# Tuning a minibinder against a glutaredoxin domain protein

A single phenylalanine sits among the strand residues of this binding site, in the company of tyrosines and threonines. A helix adds a stretch of leucine, alanine and isoleucine, followed by two glutamates, and loops supply further polar groups. The site belongs to a glutaredoxin domain-containing protein from Glutamicibacter.

The target sequence, which may be one domain of that protein: MNVTVFTTTSCQKCRITKRKLDDAKIPYATIDASTKENEPLAAAIRARAEELNTPAEMPYVTVYDEHNVLIADWFSFRPDLINEHILEAN

The starting design, a 90-residue minibinder: NNNPNSPAGQKRQLIGMLRFLIPYLQRLMRELGVDDEELDRLIIKYQDYISLVAPMKLSDEEDEEVVKILEKYRKRIVKLIKKYERKRAQ

The two are predicted to dock like this:
Amino acid sequence: MNVTVFTTTSCQKCRITKRKLDDAKIPYATIDASTKENEPLAAAIRARAEELNTPAEMPYVTVYDEHNVLIADWFSFRPDLINEHILEAN
Amino acid sequence: NNNPNSPAGQKRQLIGMLRFLIPYLQRLMRELGVDDEELDRLIIKYQDYISLVAPMKLSDEEDEEVVKILEKYRKRIVKLIKKYERKRAQ
């Protein structure tokens, strides 16, 4: 299972999401999407929010299985989805 | 291990970026009607490599080599994204 948390500056919901994963000892990658270097990434994330018909409110979280298949992705702090797709999957 | 400065941490970050950037590039290509078989083969090669290395537990030295390859992939994908975003803006 591969978990990625995309963050922005001054993001309380990002901090809370990472804290919940840290408390559960879940390995995850953190990527700051607010940097100038990551502008194409930030554009891609906004496009995904449009596809999902939801605001692009950070964090953006992705969960892939060991077969490189996307299990779930979401925006914002979603403890329900963290529990369902990350914590209970373990 | 969530250390972004370790080779394994850098590998996870690059994989997280590429898993998202590649589908975004493919979306841009579809929107612009780009039909490029050579690029399609390149994308498949990149996705296959990502699928191979993502679940591997490797030494730091081995992960450093993977990071070099993934960074080359990221740079090429970003360059293509910028190219097609400019074309879309015309």

Nothing here has been tested at the bench: both the structures and the changes in binding are computed.

At the start, the binder's first helix makes most of the contacts, laying Met17, Phe20, Leu21 and Tyr24 against largely nonpolar target residues. Helix 2 reaches the target's Asn68, and helix 3 touches its Pro40. Each design adds a mutation to the template, meaning the best design so far, and is compared with it.

## Design 1: Q13K

Q13K, in helix 1, is predicted to bind more weakly than the starting design. The binder's Gln13 hydrogen bonds to the backbone of the target's Thr30. Lysine may be a poor substitute for an amide there, but the mutant complex is too uncertain to show what it does.

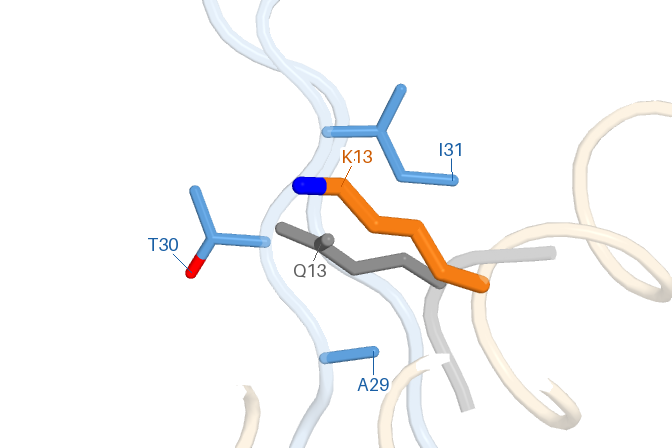
Q13K near Ala29, Thr30 and Ile31, with the old side chain in gray, the new one in orange and the target's residues in blue. Throughout, dashed lines are the polar contacts of just the one model drawn; the description keeps to bonds found in a majority of the models.

## Design 2: R19K

R19K, also in helix 1, leaves predicted affinity about where it was. Like arginine, lysine rests against the target's Tyr64 and hydrogen bonds to its Asn68. Either long, positive side chain seems adequate in this setting, and the template keeps Arg19.

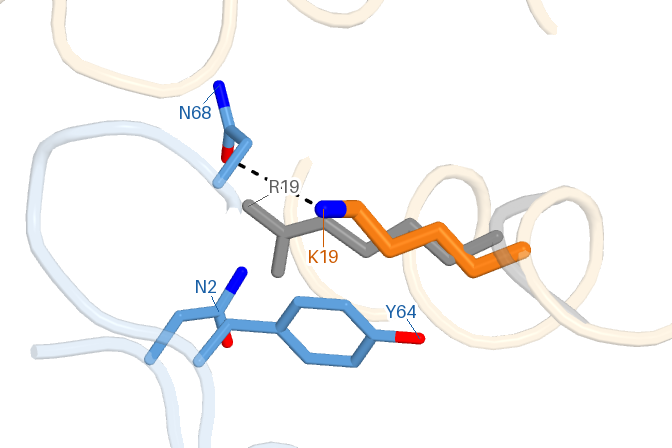
R19K beside the target's Asn2, Tyr64 and Asn68.

## Design 3: I50T

In helix 2, I50T is level with the template by the score. Isoleucine only grazes the target's Asn68, and the smaller, more polar threonine makes no lasting contact, so there is probably little to lose. Ile50 stays.

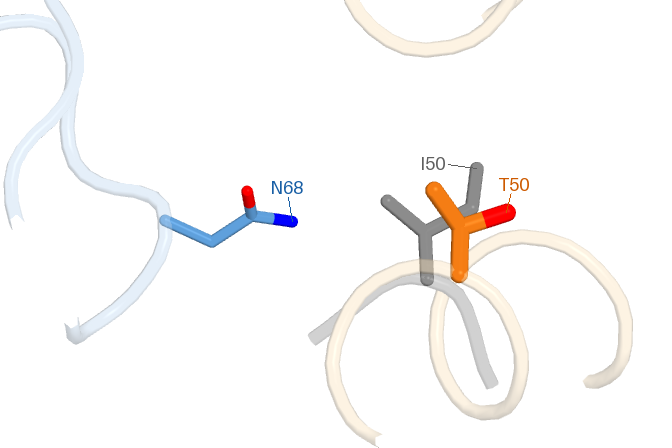
I50T and the target's Asn68.

## Design 4: L52K

L52K, further along helix 2, is expected to enhance affinity. Neither leucine nor lysine keeps a steady hold on the target, so the contacts do not explain the gain. A charged side chain may simply suit this part of the binder better. The template now carries L52K.

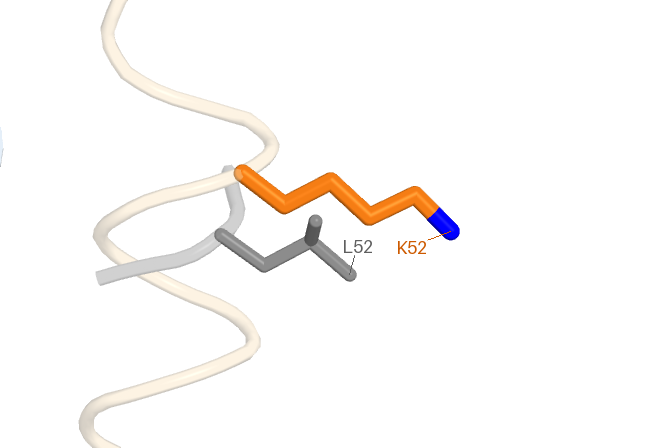
L52K, with no target residue near enough to be drawn.

## Design 5: F20Y

With F20Y in helix 1, the binder is predicted to bind far more weakly. Its Phe20 sits at the heart of the interface, against the target's Phe6, Leu41, Ala44, Ile45, Arg48 and Tyr60. Tyrosine adds a hydroxyl to the tip of a rigid ring, where it may find neither room nor a partner. That remains a guess, since the mutant cannot be placed reliably on the target.

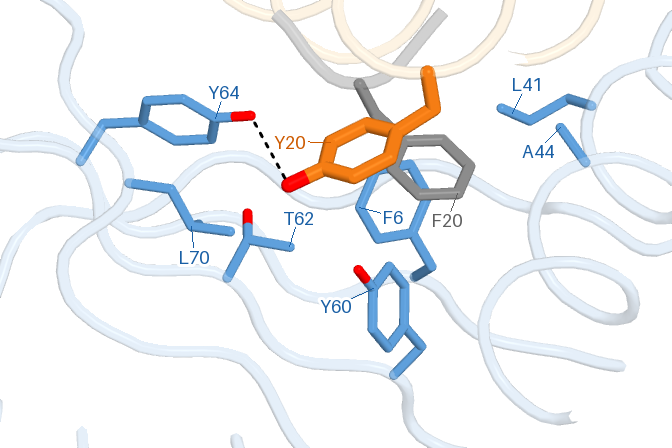
F20Y among target residues including Phe6, Leu41, Ala44 and Tyr60.

## Design 6: Q13M

Q13M is inferior to the template by the score. Methionine preserves the contact that Gln13 now makes with the target's Ile31, but its side chain cannot make the hydrogen bond to the Thr30 backbone. The binder's Ser51 also loses its bond to the target's Asn68. Taken with Q13K, this suggests that the amide matters more than side chain length.

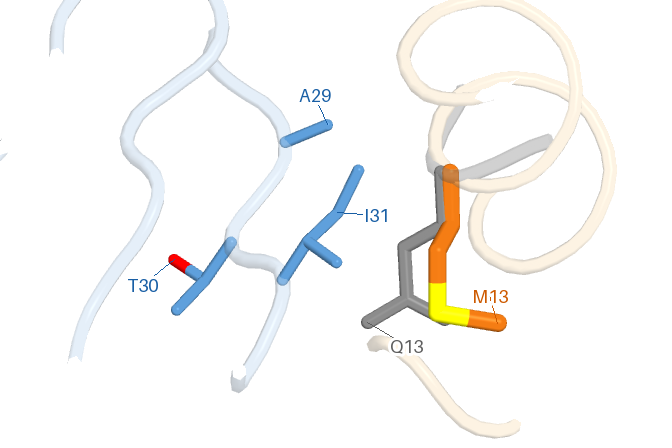
Q13M alongside the target's Ala29, Thr30 and Ile31.

## Design 7: Q47E

The helix 2 mutation Q47E is expected to reduce affinity. Gln47 uses its own backbone to hydrogen bond to the target's Asn68, whereas glutamate hardly reaches that residue. Both have the same backbone atoms, so the effect is presumably indirect. One possibility is that a negative charge is unwelcome near a target loop carrying Asp65 and Glu66.

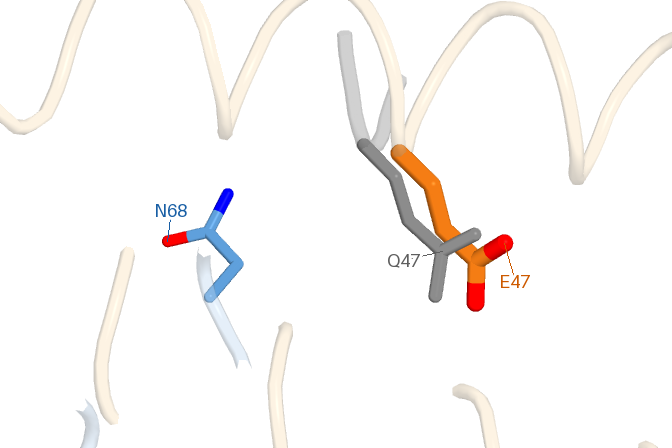
Q47E next to the target's Asn68.

## Design 8: Y24I

Weaker binding is predicted for Y24I, in helix 1. The tyrosine lies across the target's Ala44 and Ala47, while isoleucine reaches only Ala44. Elsewhere, the binder's Arg12 gains contact with the target's Pro27, and Phe20 loses touch with the target's Arg48. Alanines leave a shallow surface on a helix, which a broad ring probably covers better than a short, branched chain.

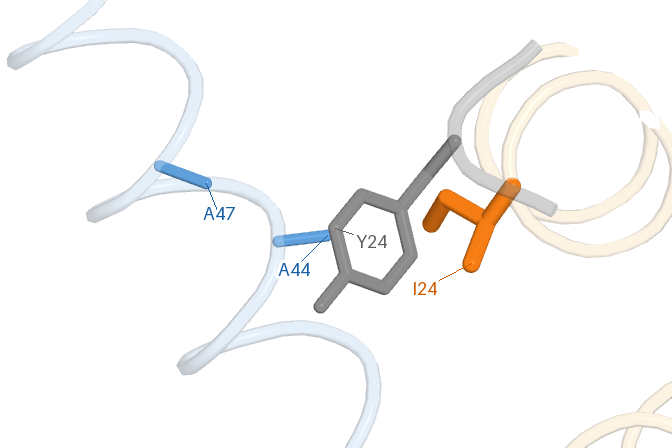
Y24I facing the target's Ala44 and Ala47.

## Design 9: I81F

I81F, in helix 3, comes out inferior by the score. Isoleucine just brushes the target's Pro40, and phenylalanine settles against it. The binder's Met17 also picks up the target's Leu41. These added contacts do not account for the decline, a reminder that more packing need not make a better design.

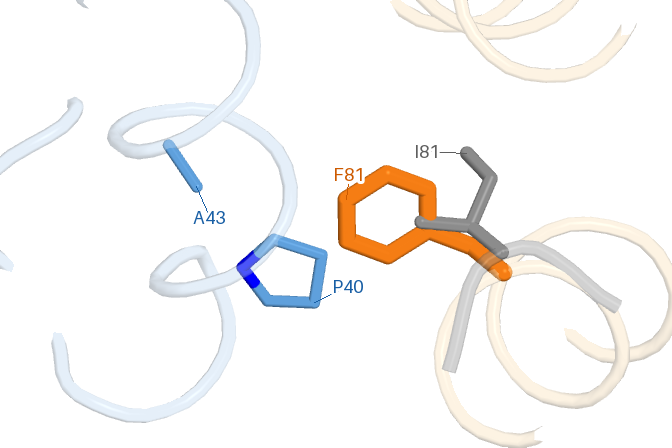
I81F near the target's Pro40 and Ala43.

## Design 10: R27Q

R27Q, in helix 1, makes little difference to predicted binding. Arginine hydrogen bonds to the backbone of the target's Ala47 and lies against its Glu51, forming a salt bridge. Glutamine maintains none of this. Such polar contacts may earn little more than they cost in displaced water. The template retains Arg27.

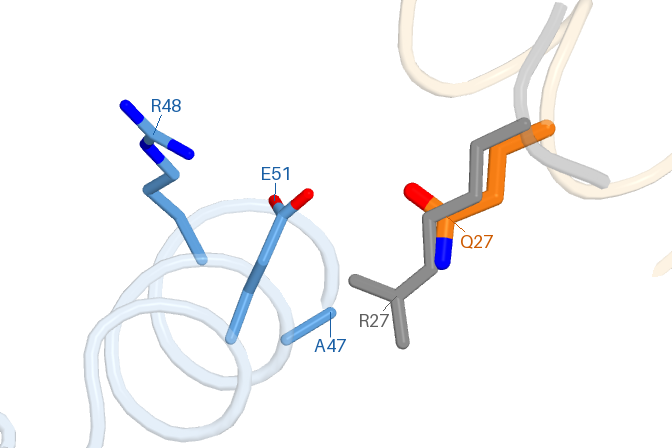
R27Q with the target's Ala47, Arg48 and Glu51.

## Design 11: M17Q

The M17Q design, altered in helix 1, is predicted to bind more weakly. Methionine leans on the target's Ile31, and glutamine touches both Ile31 and Leu41. However, the binder's Gln13 loses Ile31 and its Phe20 loses Leu41, although its Arg74 gains a hydrogen bond to the target's Asn38. A polar amide is plausibly a poor match for these two hydrocarbon side chains.

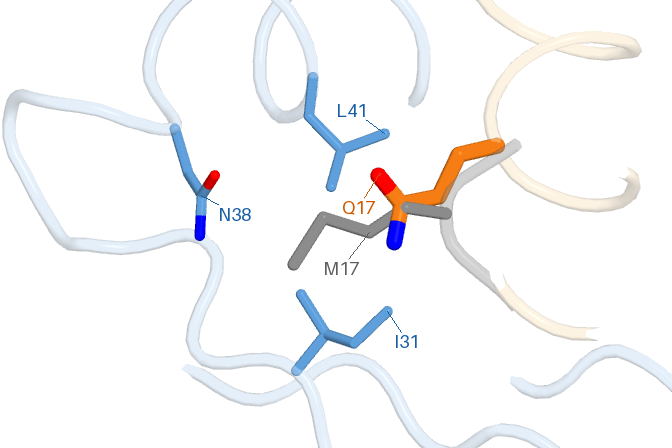
M17Q amid the target's Ile31, Asn38 and Leu41.

## Design 12: A54K

A54K, in helix 2, is expected to reduce affinity. Alanine has no stable contact with the target, while lysine reaches the target's Asn2. Meanwhile the binder's own Asn2 loses a hydrogen bond to the target's Ile26 backbone and its contact with Pro27. Accommodating the long, charged side chain may shift how the binder sits.

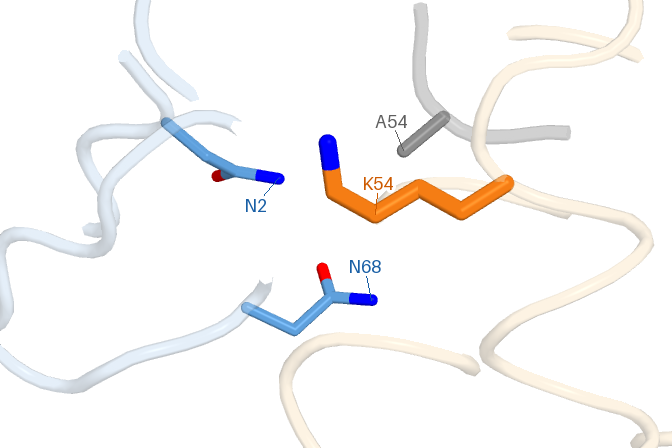
A54K close to the target's Asn2 and Asn68.

## Design 13: R74A

Predicted affinity holds roughly steady with R74A, in helix 3. The mutation removes a salt bridge to the target's Glu37, and the binder's Asn2 again loses its bond to the target's Ile26 backbone. Neither interaction appears essential. With no gain to carry forward, Arg74 remains.

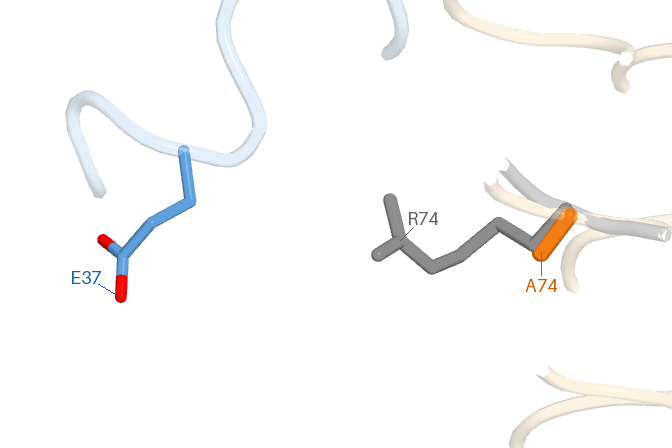
R74A opposite the target's Glu37.

## Design 14: A54S

A54S is predicted to bind far more tightly. Where alanine has no partner, serine hydrogen bonds to Glu66 in a target loop. Given the result with lysine, the position seems to suit a small polar group that can reach the target without crowding it. A54S joins L52K in the template.

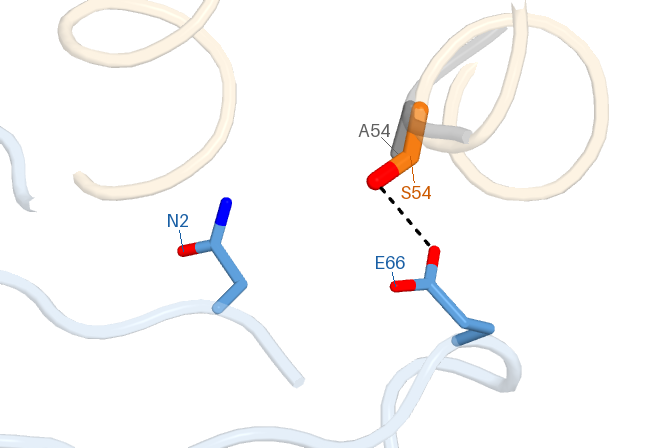
A54S with the target's Asn2 and Glu66.

## Design 15: R12H

By the score, R12H in helix 1 is inferior to the new template. Both side chains lie against the target's Tyr28 and Ala29, and histidine adds hydrogen bonds to the target's Asn2 and the backbone of its Val3. The contacts offer no clear reason for the drop, though histidine generally supports a helix less well than arginine.

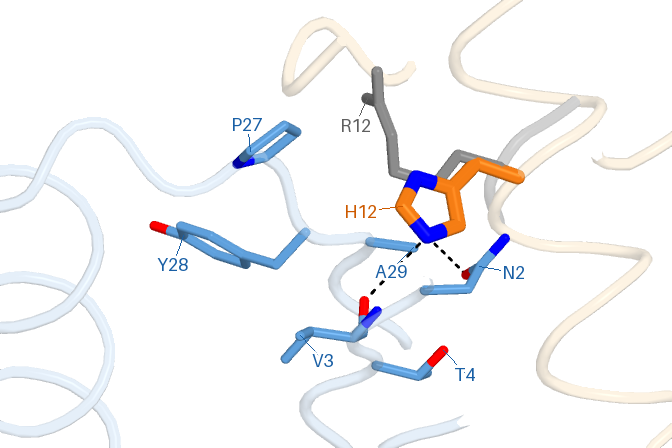
R12H near target residues including Asn2, Val3, Tyr28 and Ala29.

## Design 16: R19K

R19K, now made alongside L52K and A54S, is expected to reduce affinity sharply. Lysine keeps the packing and backbone hydrogen bond with the target's Tyr64, and it still bonds to Asn68. It lacks the bond that arginine makes in this template to the target's Asp65 backbone. The binder's Gln47 also lets go of Asn68, while its Arg27 gains contacts with the target's Ala47.

The same mutation is neutral in Design 2, where arginine has no Asp65 bond to lose. Its branched guanidinium group can serve several partners at once, and this template seems to depend on that.

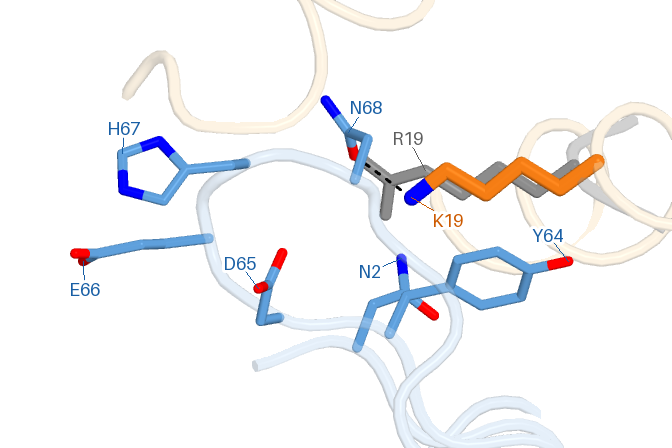
R19K beside target residues including Tyr64, Asp65 and Asn68.

## Design 17: F20V

F20V is far superior by the score. Valine keeps contact with the target's Phe6, Leu41 and Ala44 but gives up Ile45, Arg48 and Tyr60. Its neighbours in helix 1 gain: Arg19 bonds to the target's Asn2, Tyr24 reaches its Ala43, and Arg27 bonds to its Ala47 backbone. The binder's Asn2 and Arg12 lose some contacts with the target's Ile26 to Tyr28 stretch.

Removing the rigid ring may let the whole helix settle more comfortably. F20V goes into the template.

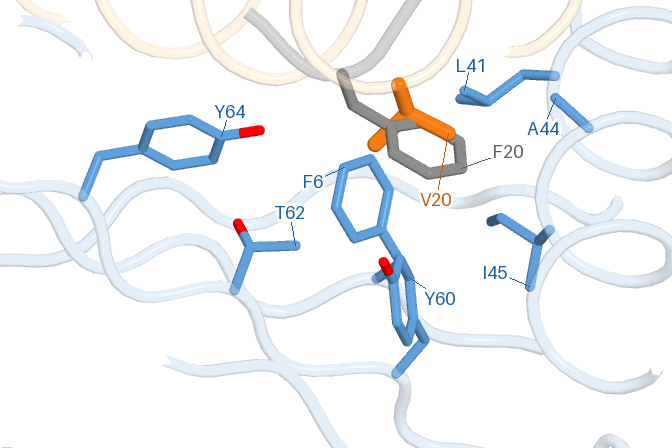
F20V among target residues including Phe6, Leu41, Ala44 and Ile45.

## Design 18: V20R

V20R is predicted to bind about as tightly as the template, which keeps valine. Arginine loses the target's Phe6, retains Leu41 and Ala44, and extends to Ile45, Arg48 and Tyr60. It also hydrogen bonds to the Ala44 backbone, a gain perhaps offset by the like charge of Arg48. The binder's Met17 and Arg27 lose packing against the target's Leu41 and Glu51, respectively.

Since a long, flexible side chain is tolerated, the difficulty with phenylalanine and tyrosine is probably shape more than size.

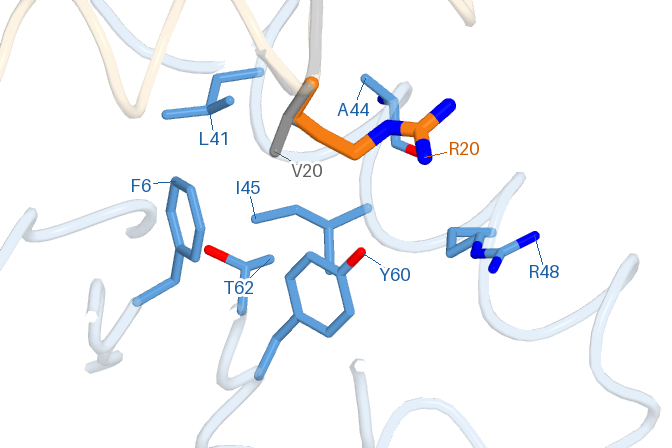
V20R with target residues including Leu41, Ala44, Arg48 and Tyr60.

## Design 19: N2E

N2E, in the binder's opening loop, has no clear effect on expected affinity. Asparagine rests on the target's Tyr28, and glutamate only skims it, suggesting that this contact contributes little. The mutation is not kept.

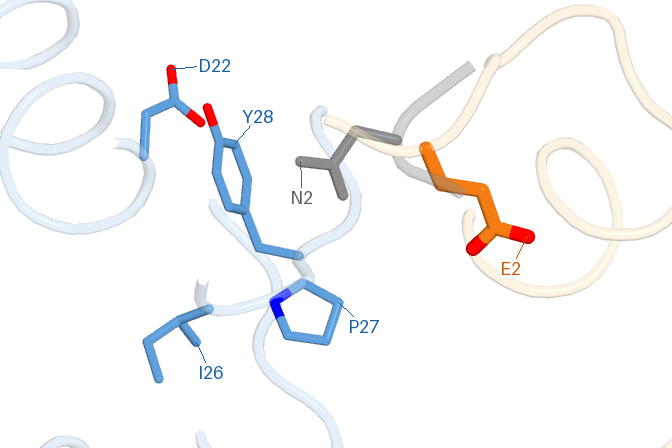
The binder's N2E near the target's Asp22, Ile26, Pro27 and Tyr28.

## The resulting binder: F20V, L52K and A54S

The best design overall is Design 17: NNNPNSPAGQKRQLIGMLRVLIPYLQRLMRELGVDDEELDRLIIKYQDYISKVSPMKLSDEEDEEVVKILEKYRKRIVKLIKKYERKRAQ

It is predicted to bind far more tightly than the starting design, and its interface is modelled with confidence. In this complex the binder's Ser54 bonds to the target's Asn2 instead of Glu66, so its value may not depend on one particular partner.

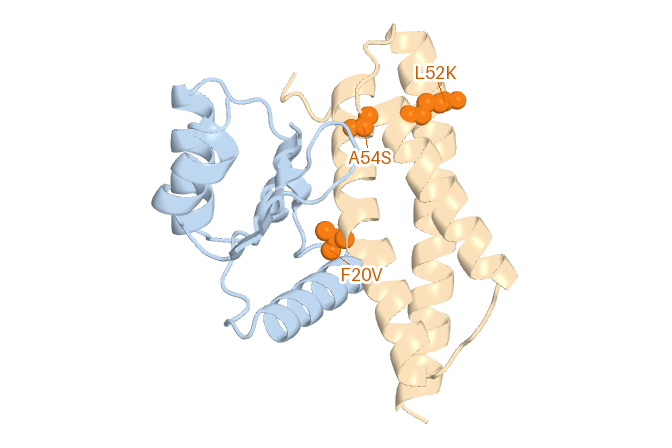
The whole final complex, with the target in pale blue, the binder in pale orange and the side chains that differ from the start as orange spheres.

## What this target wants

The predictions favor a helix laid across the target's Phe6, Ile31, Leu41, Ala44 and Ala47. On the binder, that means nonpolar methionine at 17, a broad tyrosine at 24 and compact valine at 20, where flexible arginine does about as well. Leu21 also contributes packing, though it is never varied. Aromatic rings at 20 are best avoided, especially tyrosine.

Around this core, the predictions favor specific hydrogen bonding groups on the binder: glutamine at 13 for the target's Thr30 backbone, arginine at 19 for its Tyr64 to Asn68 segment, and a small serine at 54 in preference to alanine or lysine. Lysine at 52 helps without any steady target contact.

They disfavor histidine at 12, glutamate at 47 and phenylalanine at 81, while the binder's Asn2 and the salt bridges from Arg27 and Arg74 each appear dispensable where tested. Extra contacts alone are a poor guide on this surface, where the modelled preference is for a well-fitting core bordered by a few well-placed hydrogen bonds.